# Side-chain replacements at a nanobody interface with a SmpA/OmlA domain protein

The target is a lipoprotein SmpA/OmlA domain-containing protein from an Omnitrophica bacterium. Its site combines a short helix, neighbouring loops and exposed strands, and the binder is a 123-residue nanobody (VHH). Every structure and outcome here is a computational prediction, and none comes from an assay.

Target sequence: MRRTLLIGLAVMCVAGCQTSKPLHVAAKDVRTAYVRQNPQLESPVKRAIRGGRVIPGMSKDDVEASWGEPYLRGGSRWEYRGWRNIYILFSGDRVTSVNFYSNL

Starting binder: QVQLQESGGGLVQPGGSLRLSCAASGDISGIDVMGWYRQAPGHQRELVAVKVGDDTPMYTESVKGRFTISRDNARKMVYLQMNSLKPEDTAVYYCNAWKYFDDGGFIGAIIYWGQGTQVTVSS

Backbone model:
């Protein structure tokens, strides 16, 4: 009983078992539906989401609509992982930069 | 690689105007997003204005109606016309460019920064 629970908790790296997506782009149907449902978005934001891009001034919801769920979700910094780490920096709710990190 | 060089900063009185310029050089193919950020002492760098291709510019609220971003696509130049300047506009202004790429299903951006140009608005 206790060993099974501890093993279950220790193996609850399910989030860590979510492999990095090879695409930092949500499915096209998801992006298209989001833009259709949010006609108030500024034109460059709508175009960015349709194209699976992140640009300055996008909200956190806009980023998630474009690139999907981040690997790590901090208050002012989101992390996407693949063969390179990508960090999105926010000021409040708005994208300020996207950075690629080298592990040098 | 891409190099960004700002110019046009300086000291001006409240109500005055300045025009900042930023030149992108090097391997400038694929640059679609250019913009301006600023950083005042003790503050985080904040977005001021951004131009994405031929689309409508976006501005932070505090500069709408006073600042105008424009772009010379042929020369990869971006400008910031700053009118009706206020003391709170005092900051180092940074040019920024985003180069997008798609490498086998990954869409990302390489971000380039200039070294900054000082704008000081003081009576």
């Amino acid at each position: 009983m206790r060993r099974t629970l501890l093993i279950g908790l220790a193996v609850m790296c399910v989030a860590g078992c979510q492999t990095s997506k090879p695409l930092h782009v949500a499915a096209k149907d998801v992006r298209t539906a989001y833009v259709r449902q949010n006609p108030q978005l500024e034109s460059p934001v709508k175009r960015a989401i349709r194209g699976g891009r992140v640009i300055p001034g996008m909200s956190k919801d806009d980023v998630e609509a474009s690139w999907g769920e981040p690997y790590l979700r901090g208050g002012s910094r989101w992390e996407y992982r693949g063969w390179r780490n990508i960090y999105i920096l926010f000021s409040g709710d708005r994208v300020t930069s996207v950075n690629f990190y080298s592990n040098l | 690689q891409v190099q960004l060089q700002e110019s046009g900063g300086g000291l001006v009185q409240p109500g005055g105007s300045l025009r900042l310029s930023c030149a992108a050089s090097g391997d400038i193919s694929g640059i679609d997003v250019m913009g301006w950020y600023r950083q005042a002492p003790g503050h985080q760098r904040e977005l001021v204005a951004v131009k994405v291709g031929d689309d409508t510019p976006m501005y932070t609220e505090s500069v709408k109606g006073r600042f105008t971003i424009s772009r010379d696509n042929a020369r990869k130049m971006v400008y910031l016309q700053m009118n009706s300047l206020k003391p709170e506009d005092t900051a180092v202004y940074y040019c920024n460019a985003w180069k997008y790429f798609d490498d086998g299903g990954f869409i990302g951006a390489i971000i380039y920064w200039g070294q900054g140009t000082q704008v000081t608005v003081s009576s």

Numbering runs sequentially along each chain and follows no antibody scheme. Replacements are always in the binder, and each variant is compared with the parent sequence, meaning the best design up to that point.

## CDR3 beside the target's Arg53

Y100G removes a CDR3 tyrosine that rests against the target's Arg53 and hydrogen bonds to the Val54 backbone. The complex is predicted to be far weaker than with the parent sequence. The variant has no reliable placement, plausibly because glycine offers neither a ring for the arginine nor a hydroxyl.

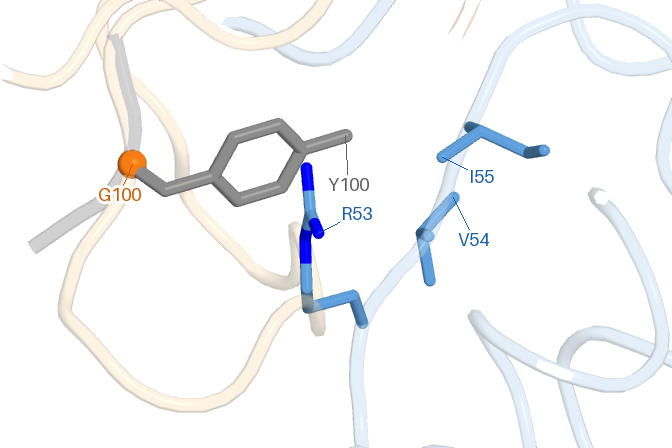
Y100G is overlaid on the parent pose near Arg53, Val54 and Ile55, with the old side chain gray, the new one orange and target residues blue. Throughout, dashed lines are the polar contacts of just the one model drawn; the text counts only contacts that most of the models share.

Y100Q puts an amide in place of the same tyrosine. This is expected to make the binder much less potent, and its position is again uncertain. Hydrogen-bonding ability alone seems a poor substitute for an aromatic face.

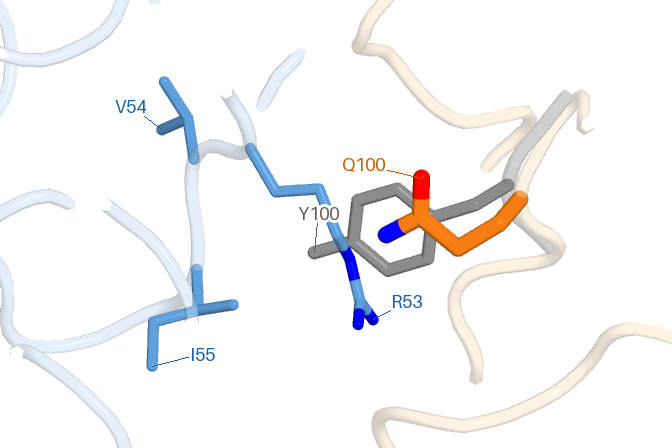
Y100Q is overlaid on the parent pose beside the target's Arg53, Val54 and Ile55.

## The CDR3 loop and the Pro56 patch

V33I+F106T changes a CDR1 valine lying on the target's Pro56 and a CDR3 phenylalanine that only grazes its Lys21. With both made, predicted affinity slips. No dependable pose emerges, so contacts cannot say which replacement is responsible.

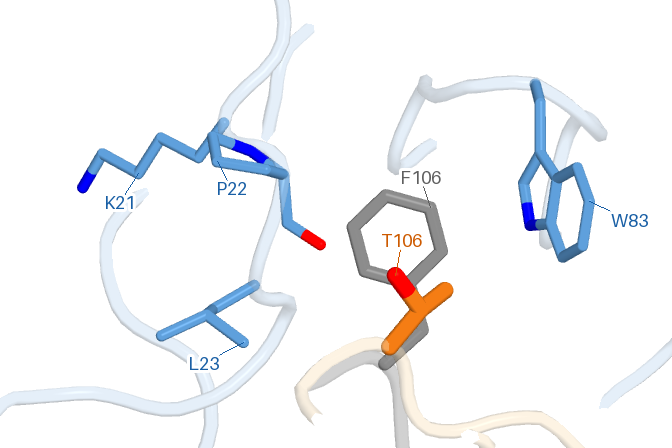
F106T is overlaid on the parent pose near the target's Lys21, Pro22, Leu23 and Trp83.

F106T+I111N pairs that threonine with a change to Ile111, which sits against the target's Ser97 and Val98. The computed effect is an improvement, and this becomes the parent sequence. Asn111 stays against Ser97 and adds a hydrogen bond to the Val98 backbone, while the binder's Trp98 reaches Val95. Thr106 has no stable partner. An amide may suit the exposed strand backbone, though neither replacement is tested alone.

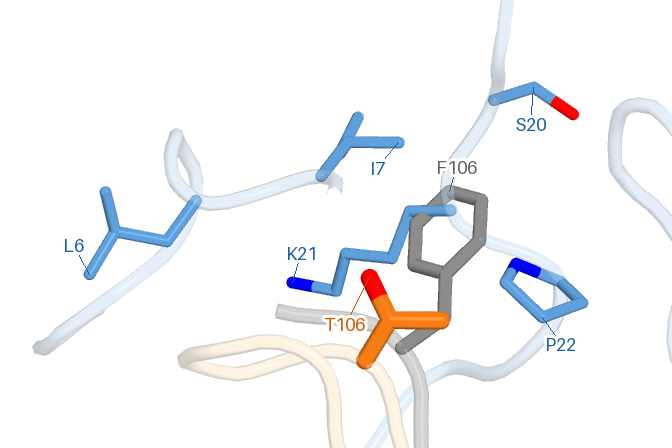
F106T is shown near the target's Ser20, Lys21 and Pro22, with the old binder overlaid on the new pose.

V50Y+D103M alters CDR2's Val50, which touches the target's Pro56, and CDR3's Asp103, which has no lasting contact. In the model, this variant performs worse than the parent sequence. Tyr50 covers Ile55 and Pro56 and hydrogen bonds to the Pro56 backbone, and Met103 meets Arg84, but the binder's Met58 loses Val45. The larger ring may disturb its neighbours, although losing the acid could matter too.

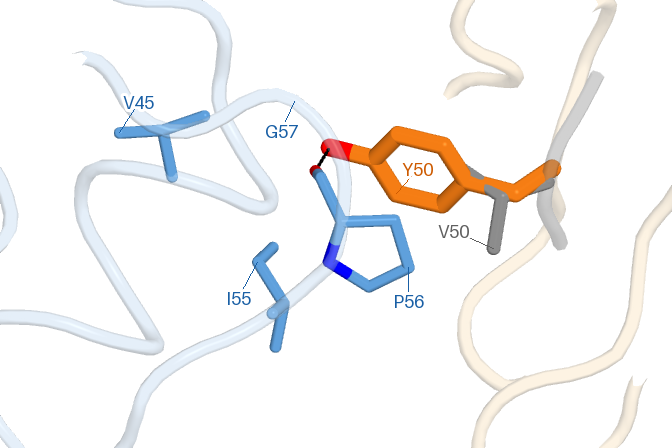
V50Y is shown among the target's Val45, Ile55, Pro56 and Gly57.

I107V shortens a CDR3 residue that contacts the target's Val25 and Gly52. The complex is predicted to be tighter, so Val107 joins the parent sequence. It keeps Val25 and forms a hydrogen bond from its backbone to His24, while the binder's Thr106 now bonds to the Trp83 backbone and touches Ile86. Removing one carbon probably lets the loop settle closer.

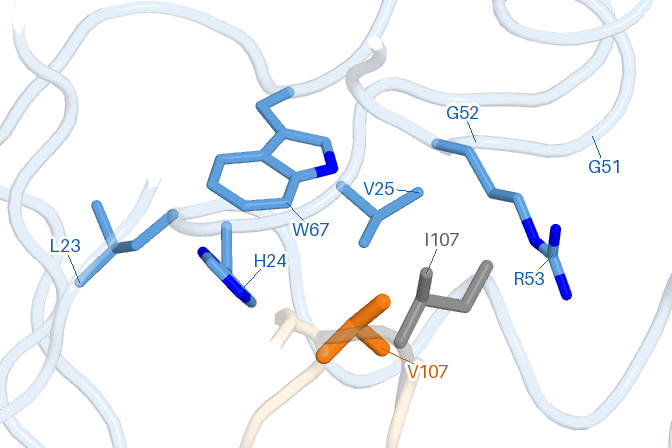
I107V is shown with the target's Leu23, His24, Val25 and Gly52.

## Around the target's arginines and helix

Y100L swaps the tyrosine at the target's Arg53 and Val54 for an aliphatic residue. Modelled potency falls sharply, and no trustworthy pose results. Hydrophobic bulk apparently cannot replace a flat ring with a polar tip.

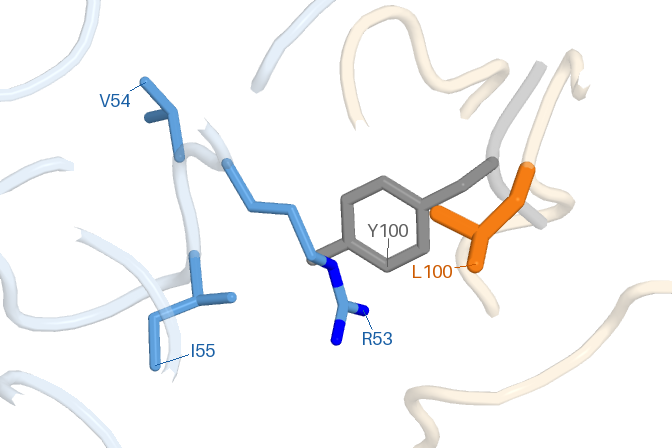
Y100L is shown beside the target's Arg53, Val54 and Ile55.

Y100K+D103I changes that tyrosine along with Asp103, which now forms a salt bridge with the target's Arg84. Predicted affinity drops steeply, and the binder has no clear placement. Lysine beside Arg53 could be repulsive, and isoleucine cannot form the salt bridge, but the earlier results suggest that losing the tyrosine would be enough.

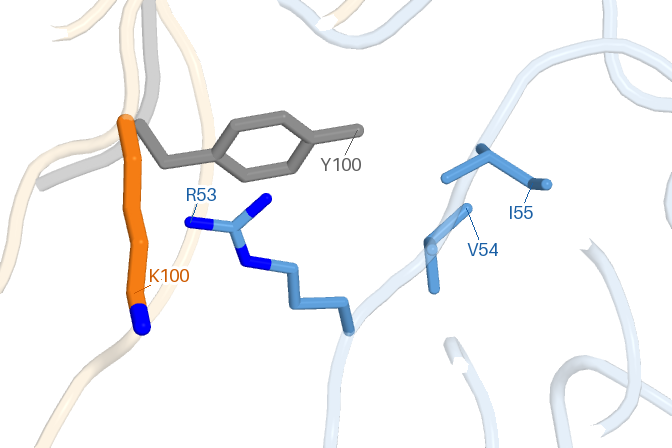
Y100K is overlaid on the parent pose near the target's Arg53, Val54 and Ile55.

D55G+M58K alters two CDR2 residues. Asp55 lies against the target's Ser43, Pro44 and Arg47, with a hydrogen bond to the serine and a salt bridge to the arginine, while Met58 covers Glu42, Pro44, Val45 and Ile55. The computed effect is a large reduction in binding, with an unresolved pose. Deleting the acid and putting a charge on a mostly nonpolar patch are both plausible causes.

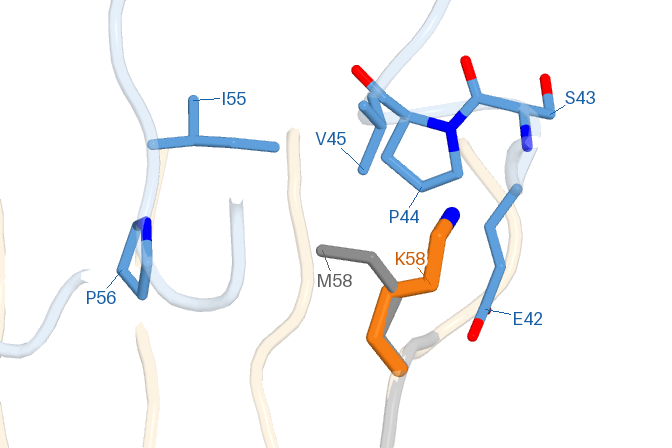
M58K is overlaid on the parent pose among the target's Glu42, Pro44, Val45 and Ile55.

D103S+T106D changes the acid paired with the target's Arg84 and the threonine that touches Ile86 and bonds to the Trp83 and Arg84 backbones. This variant is predicted to fare worse than the parent sequence. Ser103 holds Arg84 by a hydrogen bond only. Asp106 keeps both backbone bonds and contacts His24, Gly82 and Trp83, but leaves Ile86, and the binder's Met58 loses Ile55. The new contacts may not repay the lost salt bridge and nonpolar packing.

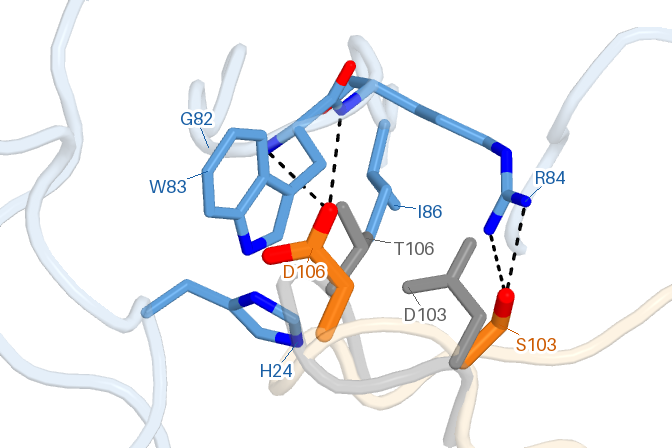
T106D and D103S are shown with the target's His24, Gly82, Trp83, Arg84 and Ile86.

G104A+A109G moves a methyl group within CDR3, where Gly104 brushes the target's Trp83 and Ala109 rests on its Val98. The modelled complex is far weaker and has no reliable geometry. The turn may need glycine at 104, or the loop may depend on the alanine's packing.

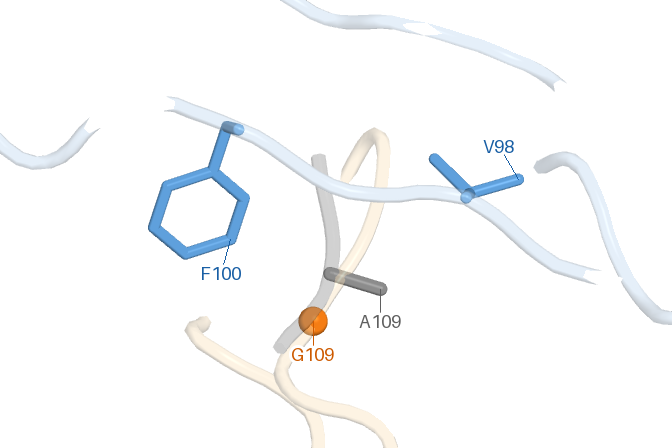
A109G is shown beside the target's Val98 and Phe100.

M58Q+T106L replaces the methionine on the target's helix and the threonine at its Trp83, Arg84 and Ile86. The pair is expected to leave the binder much less potent, and no convincing pose is found. Glutamine adds polarity to a nonpolar contact and leucine lacks the threonine's hydroxyl, so either could be at fault.

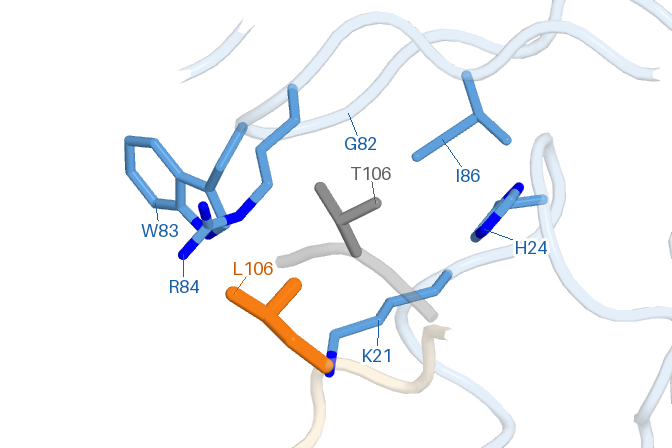
T106L is overlaid on the parent pose near the target's His24, Trp83, Arg84 and Ile86.

D32E lengthens the CDR1 acid that forms a salt bridge with the target's Arg53. Computed affinity declines. Glu32 keeps the bridge, but the binder's Phe101 loses contact with Arg84. The extra methylene may alter how the neighbouring loops sit, so the right charge seems insufficient without the right reach.

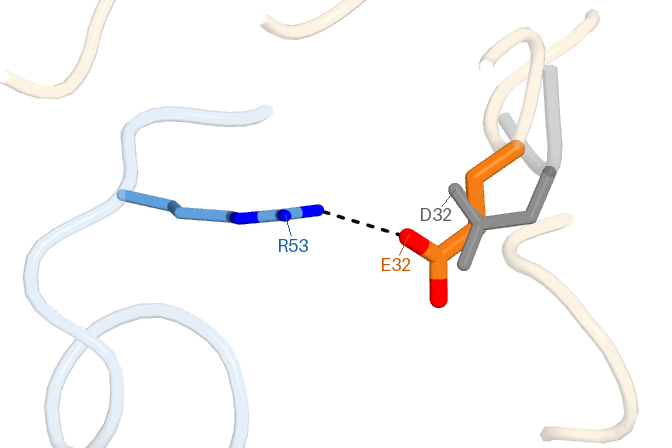
D32E is shown with the target's Arg53.

## The central patch and its edges

M58L+W98Q changes Met58, on the target's Glu42, Pro44, Val45 and Ile55, and CDR3's Trp98, which spans Ile55, Pro56, Val95, Ser97 and Val98. The predicted effect is an improvement, and both replacements enter the parent sequence. Leu58 keeps the three helix-side contacts, while Gln98 touches only Pro56.

The binder's Val33 and Val50 also lose their packing against Pro56, and Tyr100 loses its bond to Val54. In exchange, Gly105 makes a backbone-to-backbone hydrogen bond with the target's Leu23, and Val107 reaches Pro22. Less central bulk may let CDR3 seat better, though the credit cannot be divided between the replacements. Tyr100 still lies on Arg53, suggesting that its ring matters more than its hydrogen bond.

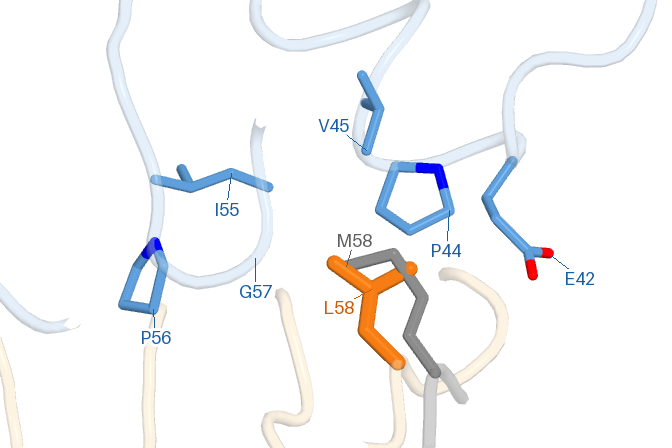
M58L is shown among the target's Glu42, Pro44, Val45 and Ile55.

V33I+I110M alters two residues with only glancing contacts, Val33 at the target's Arg53 and Pro56, and Ile110 at its Phe100. The variant is predicted to perform worse than the parent sequence. The pose shifts, with Ile33 meeting Ile55 and Met110 finding no stable partner. The binder's Gln98 loses Pro56, and its Phe101 loses Arg84 and Phe100. That displacement probably costs more than the new contact returns.

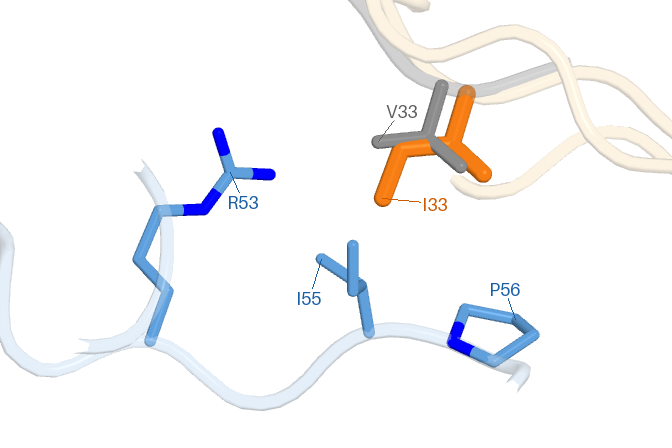
V33I is shown near the target's Arg53, Ile55 and Pro56.

G30N+I110M combines the same change at Ile110 with one at CDR1's Gly30, which has no steady contact. The complex is predicted to be far weaker than the parent's. Asn30 remains unengaged, Met110 settles against the target's Phe100 and the binder's Val50 regains Pro56, but the bond from Gly105 to Leu23 disappears. That loss may signal a less well seated CDR3.

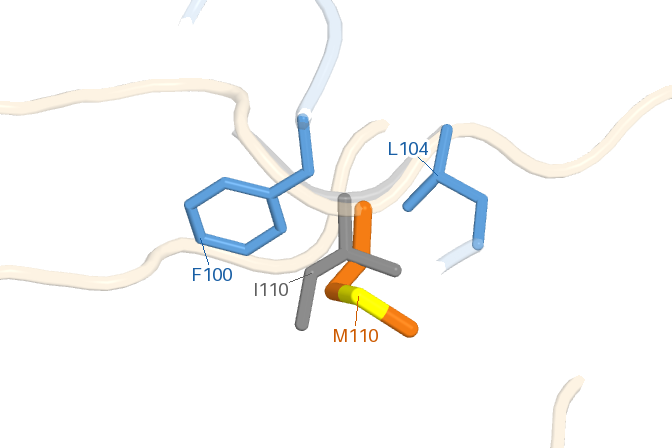
I110M is shown with the target's Phe100 and Leu104.

G30N alone changes just that free glycine. It is expected to leave the binder about as potent as the parent sequence, which is retained. Asn30 again makes no lasting contact. This points to I110M, alone or in combination, as the source of the previous loss, perhaps because branched isoleucine supports the loop's shape.

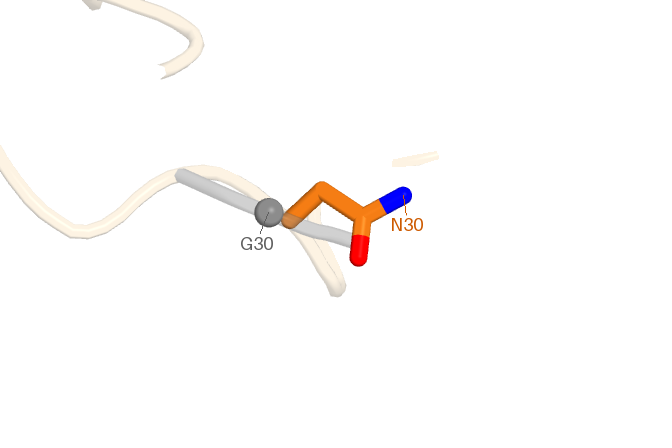
G30N is shown with no target residue close enough to be drawn.

## The interface as a whole

The best design carries M58L+W98Q+F106T+I107V+I111N. It is predicted to bind far better than the starting nanobody, with a confidently modelled interface.

Final binder: QVQLQESGGGLVQPGGSLRLSCAASGDISGIDVMGWYRQAPGHQRELVAVKVGDDTPLYTESVKGRFTISRDNARKMVYLQMNSLKPEDTAVYYCNAQKYFDDGGTVGAINYWGQGTQVTVSS

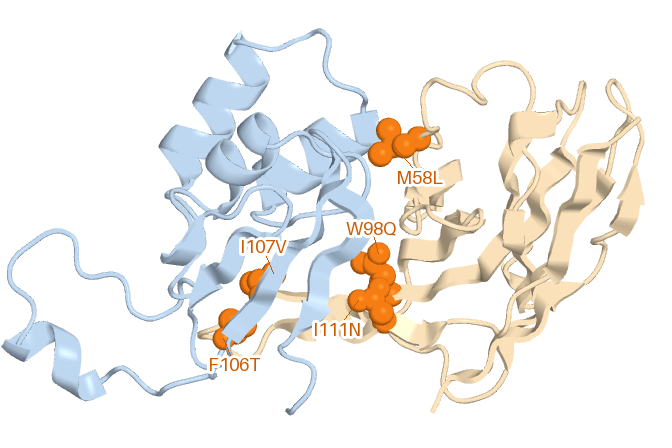
The final complex is shown with the target pale blue, the binder pale orange and side chains that differ from the start as orange spheres.

The predictions favor a binder that meets the target's three interface arginines with short acids: Asp32 at Arg53, Asp55 at Arg47 and Asp103 at Arg84. Tyr100 against Arg53 has the clearest support, since every replacement tried there fares far worse. The target's Pro44, Val45 and Pro56 suit moderate nonpolar residues such as the binder's Val52, Leu58 and Leu47, and glutamine can serve at binder position 98.

Exposed target backbone is the other main attachment. The models favor a compact Gly105, Thr106 and Val107 segment bonding to the target's Leu23, His24, Trp83 and Arg84, with the binder's Tyr37 and Asn111 bonding to Thr96 and Val98.

They argue against replacing Tyr100 or lengthening Asp32. On the less certain evidence of paired replacements, they also disfavor removing the acids, polar residues at 58, extra bulk at 33, 50 or 106, methionine at 110, and exchanging the glycine and alanine at 104 and 109. Added contacts appear to be of little use here when they unsettle the existing ones.